# Side-chain substitutions in a minibinder against a bacterial aldolase

The starting design was an 83-residue helical minibinder, and the calculation could not settle on how it sat against its target, 2,4-dihydroxyhept-2-ene-1,7-dioic acid aldolase from Pseudomonadota. All structures and binding effects described here were computed, not measured.

Target sequence, possibly one domain of the enzyme: MPASRAVVPTAHASRYLQQLCKHWGHKFEVSFDPAQGRVKLPFGPVDLLADDVALTVTCTIEGDGDLARMQQVVADHLNRFAHREGELAFAWQPLA

Starting binder: SEEAKERALRNLIFQVARAIEYLETRKEGPEGEENRRILRILKAMRMRLLGSDAERRARGESFSLSSLTPEEKEAFYEYIMNQ

Backbone model:
């Protein structure tokens, strides 16, 4: 299954994780706590890990979804929460 | 695994149904034309997925989401982006 990961430097990783999971919890199946989360998007899951220096985001495509579009959707939503620190840097790396 | 593919299909059908339900309440008004366009595509997608799943199982074929059209994928990504 195609997958990619970005390690996003930020001091606010847990806040963004929880904001995203709460936001999408009304629309999709979501489980989370302050350190980890999973959102079941239609074409695959988004997994989130938060520590004090970074937010790690993993997008996995189940089937024939579009990984680049999934990355775009997730990054756009997270940047909506990050207006105070500026645009977050997503350096997506493919996973084997 | 076949179990993971089956779960992915059920999740997709569920999520498409919820999107249809949401867009039905928004098909009028200023954004109604765009929402009706997306709704039409998602409704056709849902019907196709439900109909073909039973036939694939009866024939013993593995499910593949590669049968989704670019239009179907784009419509659903557009919906998600607006959430």
């Amino acid at each position: 299954m195609p997958a990619s990961r970005a390690v996003v430097p930020t001091a606010h990783a847990s806040r963004y994780l929880q904001q995203l999971c709460k936001h999408w919890g009304h629309k999709f199946e979501v489980s989370f706590d302050p350190a980890q989360g999973r959102v079941k998007l239609p074409f695959g899951p988004v997994d989130l890990l938060a520590d004090d220096v970074a937010l790690t985001v993993t997008c996995t495509i189940e089937g024939d979804g579009d990984l680049a579009r999934m990355q775009q959707v997730v990054a756009d939503h997270l940047n909506r929460f990050a207006h105070r620190e500026g645009e977050l840097a997503f350096a997506w790396q493919p996973l084997a | 695994s076949e179990e993971a593919k089956e779960r992915a299909l059920r999740n997709l059908i569920f999520q498409v149904a919820r999107a249809i339900e949401y867009l039905e309440t928004r098909k009028e008004g200023p954004e109604g034309e765009e929402n009706r366009r997306i709704l039409r595509i998602l409704k056709a997608m849902r019907m196709r997925l439900l109909g073909s799943d039973a036939e694939r199982r009866a024939r013993g074929e593995s499910f593949s989401l590669s049968s989704l059209t670019p239009e179907e994928k784009e419509a659903f990504y557009e919906y998600i982006m607006n959430q």

Each variant was built on the running best and compared with it. Substitutions always refer to the binder.

## I80M

I80M, in the binder's third helix, was predicted to be neutral, and the starting design remained the running best. Neither isoleucine nor methionine gave a reliable placement on the target, so there were no dependable contacts to compare.

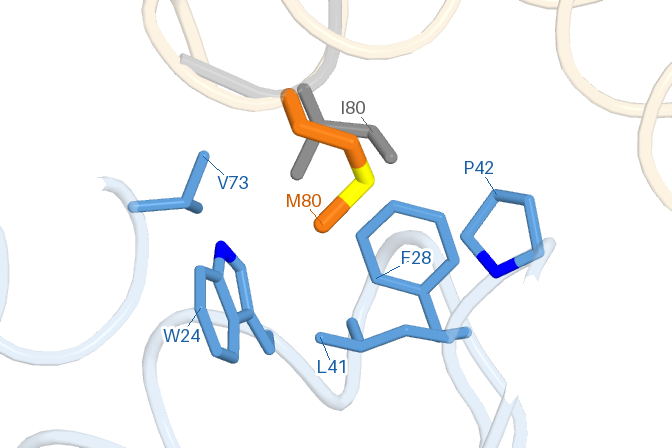
I80M near target W24, F28, L41, P42 and V73, with the old side chain gray, the new one orange and target residues blue. The close-ups each come from a single predicted structure, whose polar contacts are dashed; the discussion ignores those that don't recur across predictions.

## S66Y

The calculation favored S66Y, which became the running best. Where the serine design had no settled position, the new loop tyrosine lay against target D64 and hydrogen-bonded to its backbone. A large ring with a polar tip may have given the binder a foothold on this target loop that serine was too short to provide.

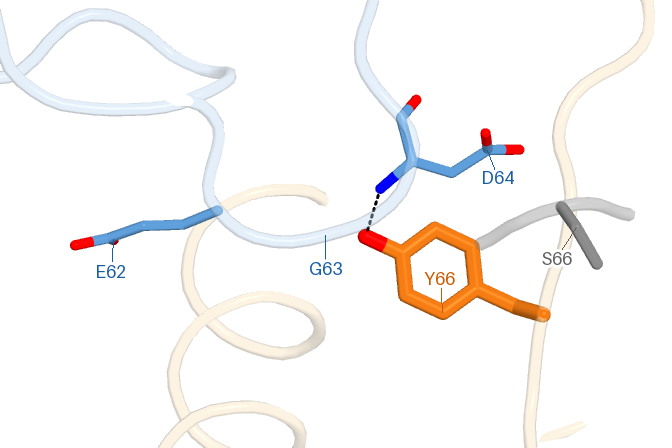
S66Y beside target E62, G63 and D64, with the old binder laid onto the new pose.

## F14M

F14M left the modelled interaction essentially unchanged and was not kept. Neither side chain at this first-helix position made lasting contact with the target, which fit the indifference to an exchange of hydrophobic residues.

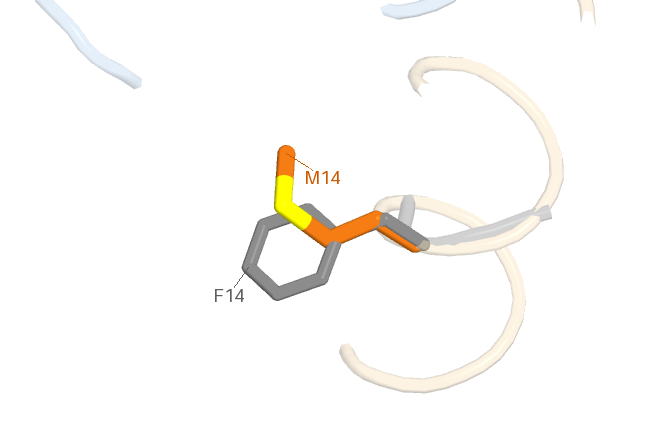
F14M, with no target residue close enough to be drawn.

## E78V

E78V was computed to be unfavorable and was discarded. The third-helix glutamate had only grazed target R69, and valine had no persistent partner. Elsewhere, binder Y22 lost its packing with target K27, and binder Y77 with target M70. The cost may have been indirect, since valine suits a helix less well and removes a negative charge near an arginine.

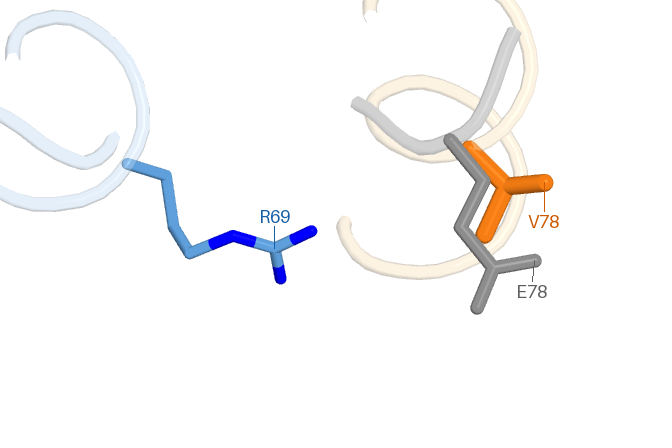
E78V and target R69.

## A8P

A8P made no appreciable difference to predicted binding, so alanine stayed. In the first helix, alanine had brushed target E62 and G63, while proline rested more fully against E62. Any benefit from that contact may have been offset by proline's poor fit in a helix.

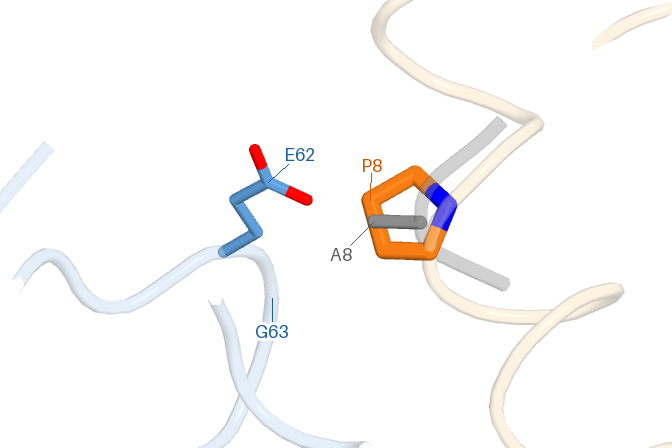
A8P next to target E62 and G63.

## K73R

K73R was neutral in the calculation and was not adopted. The third-helix lysine lay along target D64 and formed a salt bridge with it. Arginine preserved the bridge and shifted its packing to target G65, suggesting that either positive side chain could serve this acidic loop.

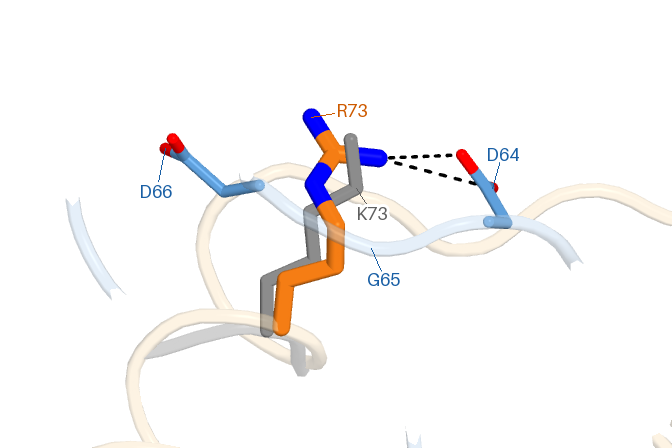
K73R with target D64, G65 and D66.

## Q83V

Q83V gave a poorer predicted binder and was set aside. The C-terminal glutamine had lain against target K27 and F28, with its backbone hydrogen-bonded to target H23. Valine retained that bond and the K27 contact but lost F28. Binder I80 also parted from target F43, and the backbone of binder M81 from target H77. A short, branched, nonpolar residue seemed ill suited to this largely polar spot.

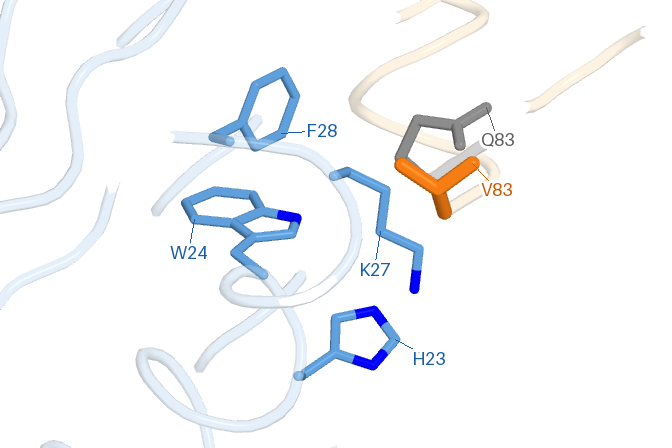
Q83V among target H23, W24, K27 and F28.

## Y66K

With Y66K the modelled interaction got weaker, and tyrosine was retained. Lysine hardly reached target D64, giving up the tyrosine's packing and its hydrogen bond to the target backbone, while binder I80 lost contact with target F43. A positive charge near the aspartate was apparently no replacement for the ring and hydroxyl.

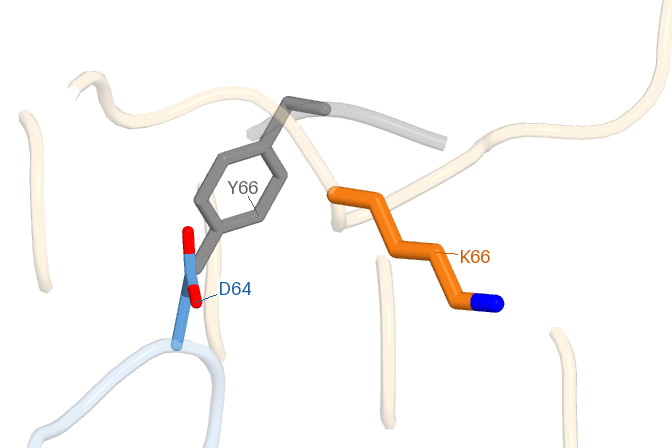
Y66K by target D64, with the old binder laid onto the new pose.

## M81Q/Q83D

The pair M81Q/Q83D was predicted to be beneficial and became the running best. At the end of the third helix, glutamine gave up methionine's packing against target Q72, V73 and D76 but kept the backbone hydrogen bonds to target H77 and R80. The terminal aspartate added a backbone bond to target R80 alongside the one to H23, and lay against H23 and K27 instead of K27 and F28.

Binder Y79 also gained packing with target K27 and F28 and a backbone bond to K27, although binder I80 lost target F43. An acidic terminus plausibly suited these basic surroundings, but this variant alone could not apportion the credit.

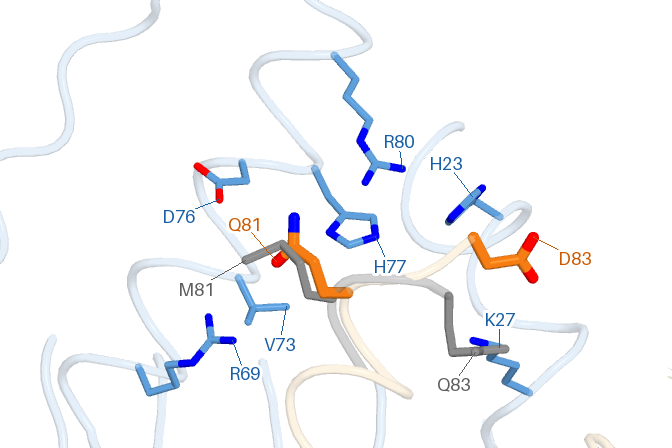
M81Q/Q83D with target H23, K27, R69, V73, D76, H77 and R80.

## Y77M

Y77M was computed to be about as good as the running best, which stayed in place. The third-helix tyrosine had contacted target F43, D66, R69 and M70 and hydrogen-bonded to the D66 backbone. Methionine kept F43 and R69 and picked up target V73, while binder I80 lost V73 and binder D83 lost its backbone bond to target H23. Nonpolar bulk appeared to be enough here, even without the hydroxyl.

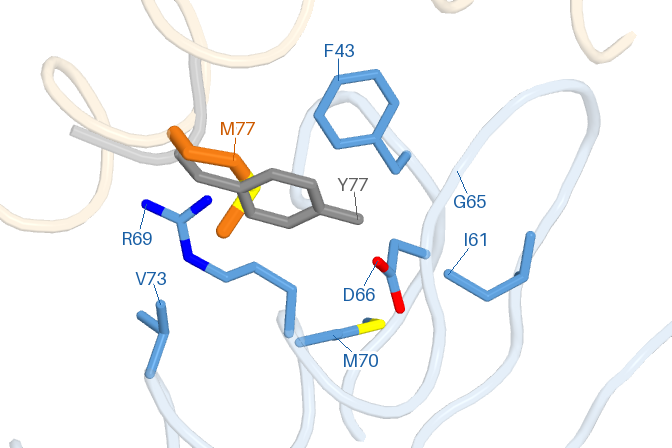
Y77M amid target F43, I61, G65, D66, R69, M70 and V73.

## I80N

The calculation disfavored I80N, and it was not carried forward. Isoleucine had occupied a hydrophobic patch formed by target W24, F28, P42 and V73. Asparagine lost W24 while still touching the others. The likely penalty was placing an amide among nonpolar groups without a hydrogen bond to compensate.

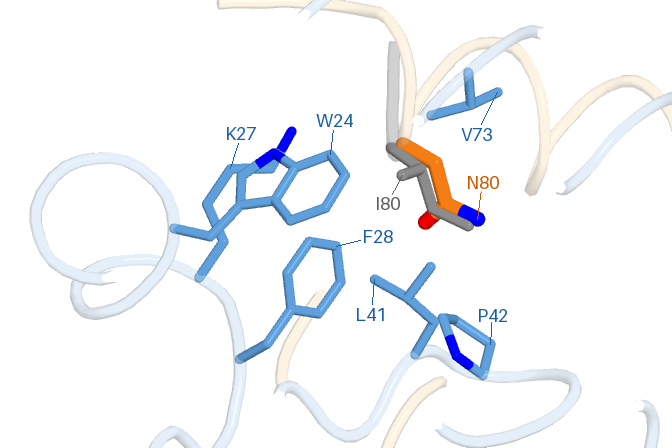
I80N against target W24, K27, F28, L41, P42 and V73.

## R18Q/S67L

Together, R18Q and S67L were predicted to be deleterious, and both were dropped. The first-helix arginine had made glancing contact with target K27, which glutamine did not maintain. At loop position 67, serine and leucine alike only skimmed target D64. These small changes did not explain the result, and neither substitution could be singled out.

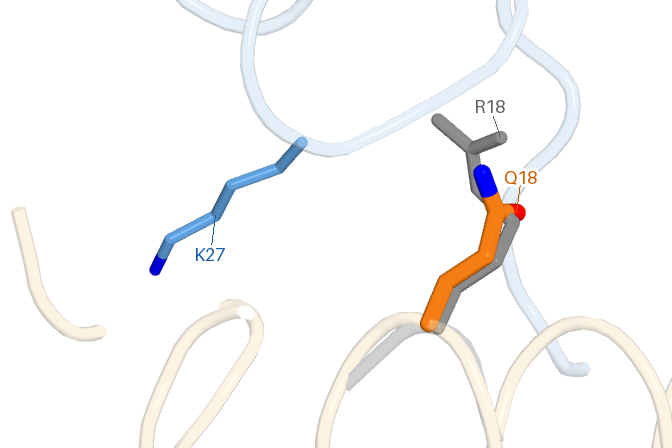
R18Q and target K27.

## Q81M

Restoring methionine with Q81M had a neutral predicted effect, so glutamine remained. Methionine leaned on target V73 and H77 in place of the glutamine's backbone bonds to H77 and R80. Binder D83 traded its backbone bond to target H23 for a side-chain bond and gained a salt bridge with target R80, while binder Y77 lost its packing with target D66. Because position 81 could revert without an evident cost, Q83D was probably the main source of the earlier pair's gain.

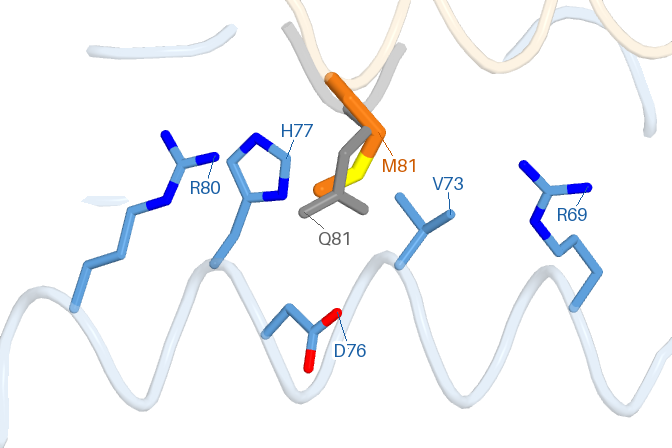
Q81M with target R69, V73, D76, H77 and R80.

## I80M with Y66, Q81 and D83 present

On this background, I80M made the modelled interaction stronger and became the running best. Isoleucine had touched target W24, F28, P42 and V73. Methionine kept F28 and P42 and exchanged the others for L41 and F43, although binder Q81 lost its backbone bond to target H77.

The longer, flexible side chain seemed to fit the hydrophobic patch better. The same substitution had been neutral in the starting design, presumably because that advantage depended on the binder having a defined position.

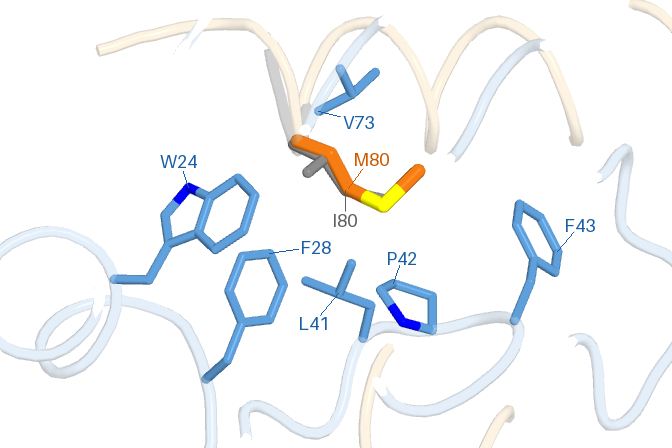
I80M against target W24, F28, L41, P42, F43 and V73.

## Y66F/Y77D

Y66F/Y77D was strongly disfavored by the calculation and was rejected. Binder Y66 by now only skirted target G63 and D64, and phenylalanine likewise just brushed D64. At position 77, aspartate formed a salt bridge with target R69 but surrendered the tyrosine's packing with F43 and its hydrogen bond to the D66 backbone. Binder K73 also lost its packing with target D64, and binder M80 with target F28.

The contacts pointed toward replacing bulk with charge beside target F43 as the larger problem, consistent with methionine's being tolerated there. Neither substitution was tested alone, however.

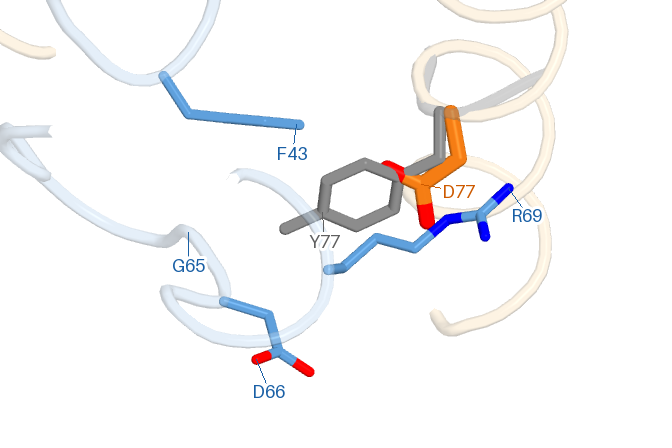
Y77D with target F43, G65, D66 and R69.

## Q15L

Q15L was a poorer predicted binder than the running best and was not kept. The first-helix glutamine had rested on target P42 and hydrogen-bonded to the backbone of K40, in a target strand. Leucine preserved the packing but could not make that bond, the probable cause of the decline. Binder M80 also shifted from target F43 to V73.

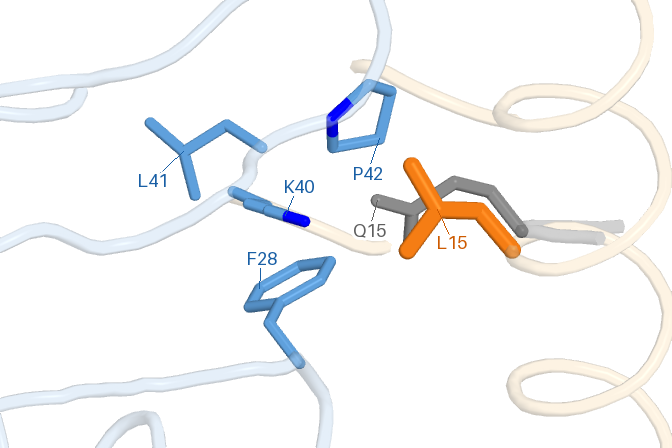
Q15L near target F28, K40, L41 and P42.

## N82W

N82W was computed to be unfavorable, leaving asparagine in the C-terminal tail. Both residues hydrogen-bonded to target K27 through their backbone, and the large indole found no additional partner. The contacts offered no explanation for the loss.

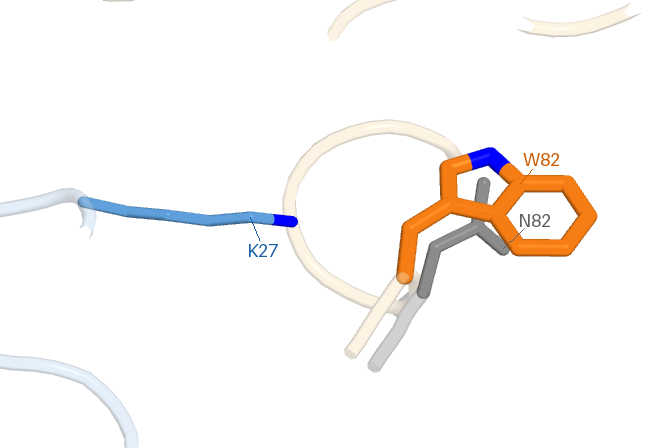
N82W and target K27.

## Q81D

Predicted binding weakened with Q81D, and the running best stood. In that design, glutamine hydrogen-bonded to target D76 and, through its backbone, to target R80. Aspartate lost both bonds and only grazed target V73, H77 and R80, while binder M80 moved from target F43 to V73. Since glutamine and methionine had both been acceptable, the shorter reach or a negative charge near target D76 was the likely fault.

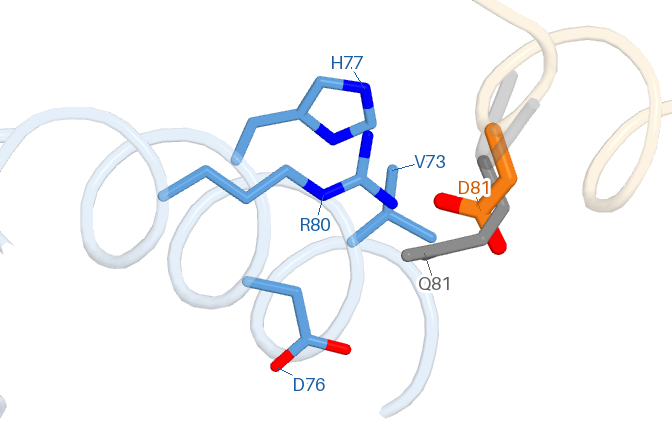
Q81D with target V73, D76, H77 and R80.

## F76L

F76L was favored by the calculation and became the running best. In the third helix, leucine covered target P42 and F43 just as phenylalanine had, and the gains appeared elsewhere. Binder N11 hydrogen-bonded to the backbone of target L41, binder M80 added target V73, and the backbone of binder D83 bonded to target H77. The smaller hydrophobic side chain may have let neighboring parts of the binder settle closer.

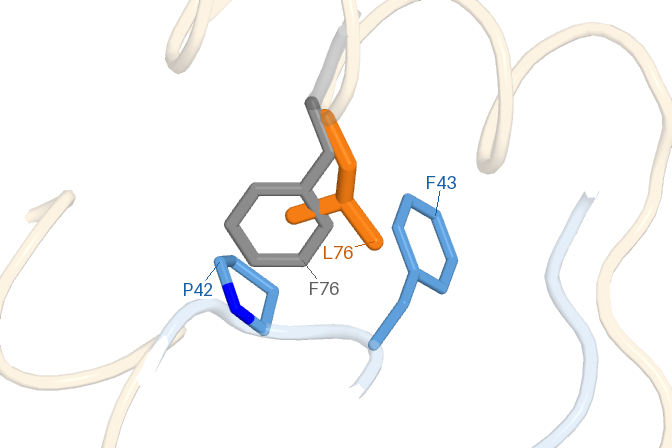
F76L against target P42 and F43.

## The final design

The best design overall carried S66Y/F76L/I80M/M81Q/Q83D. It was a far better predicted binder than the start, and its interface was modelled with confidence.

Final binder: SEEAKERALRNLIFQVARAIEYLETRKEGPEGEENRRILRILKAMRMRLLGSDAERRARGESFSLYSLTPEEKEALYEYMQND

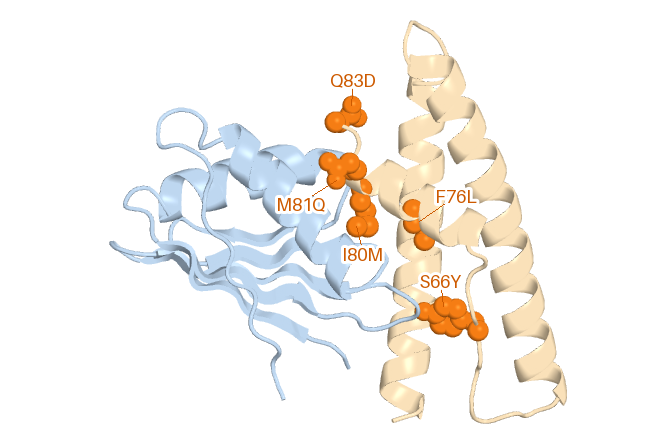
The whole final complex, with the target pale blue, the binder pale orange and side chains that differ from the start as orange spheres.

## What this target wants from a binder

The predictions favored nonpolar coverage of target F28, L41, P42, F43 and V73, mainly from the binder's third helix. Methionine was preferred at binder position 80 and leucine at 76, while 77 accepted tyrosine or methionine. Binder L12, R18, L68 and Y79 also lay against this patch, though they were not tested individually.

Around it, the calculation favored polar partners. Binder Q15 and N11 bonded to the backbone of target K40 and L41. Lysine or arginine at binder 73 paired with target D64, and binder E74 with target R69. The binder's last residues used their backbone to engage target H23, K27, H77 and R80, with aspartate the preferred choice at 83 and glutamine or methionine acceptable at 81. Tyrosine at 66 helped establish a pose, although it was not among the final design's firm contacts.

The predictions argued against a polar amide at binder 80, aspartate at 81 and probably at 77, leucine at 15, lysine at 66, valine at 78 or 83, and tryptophan at 82.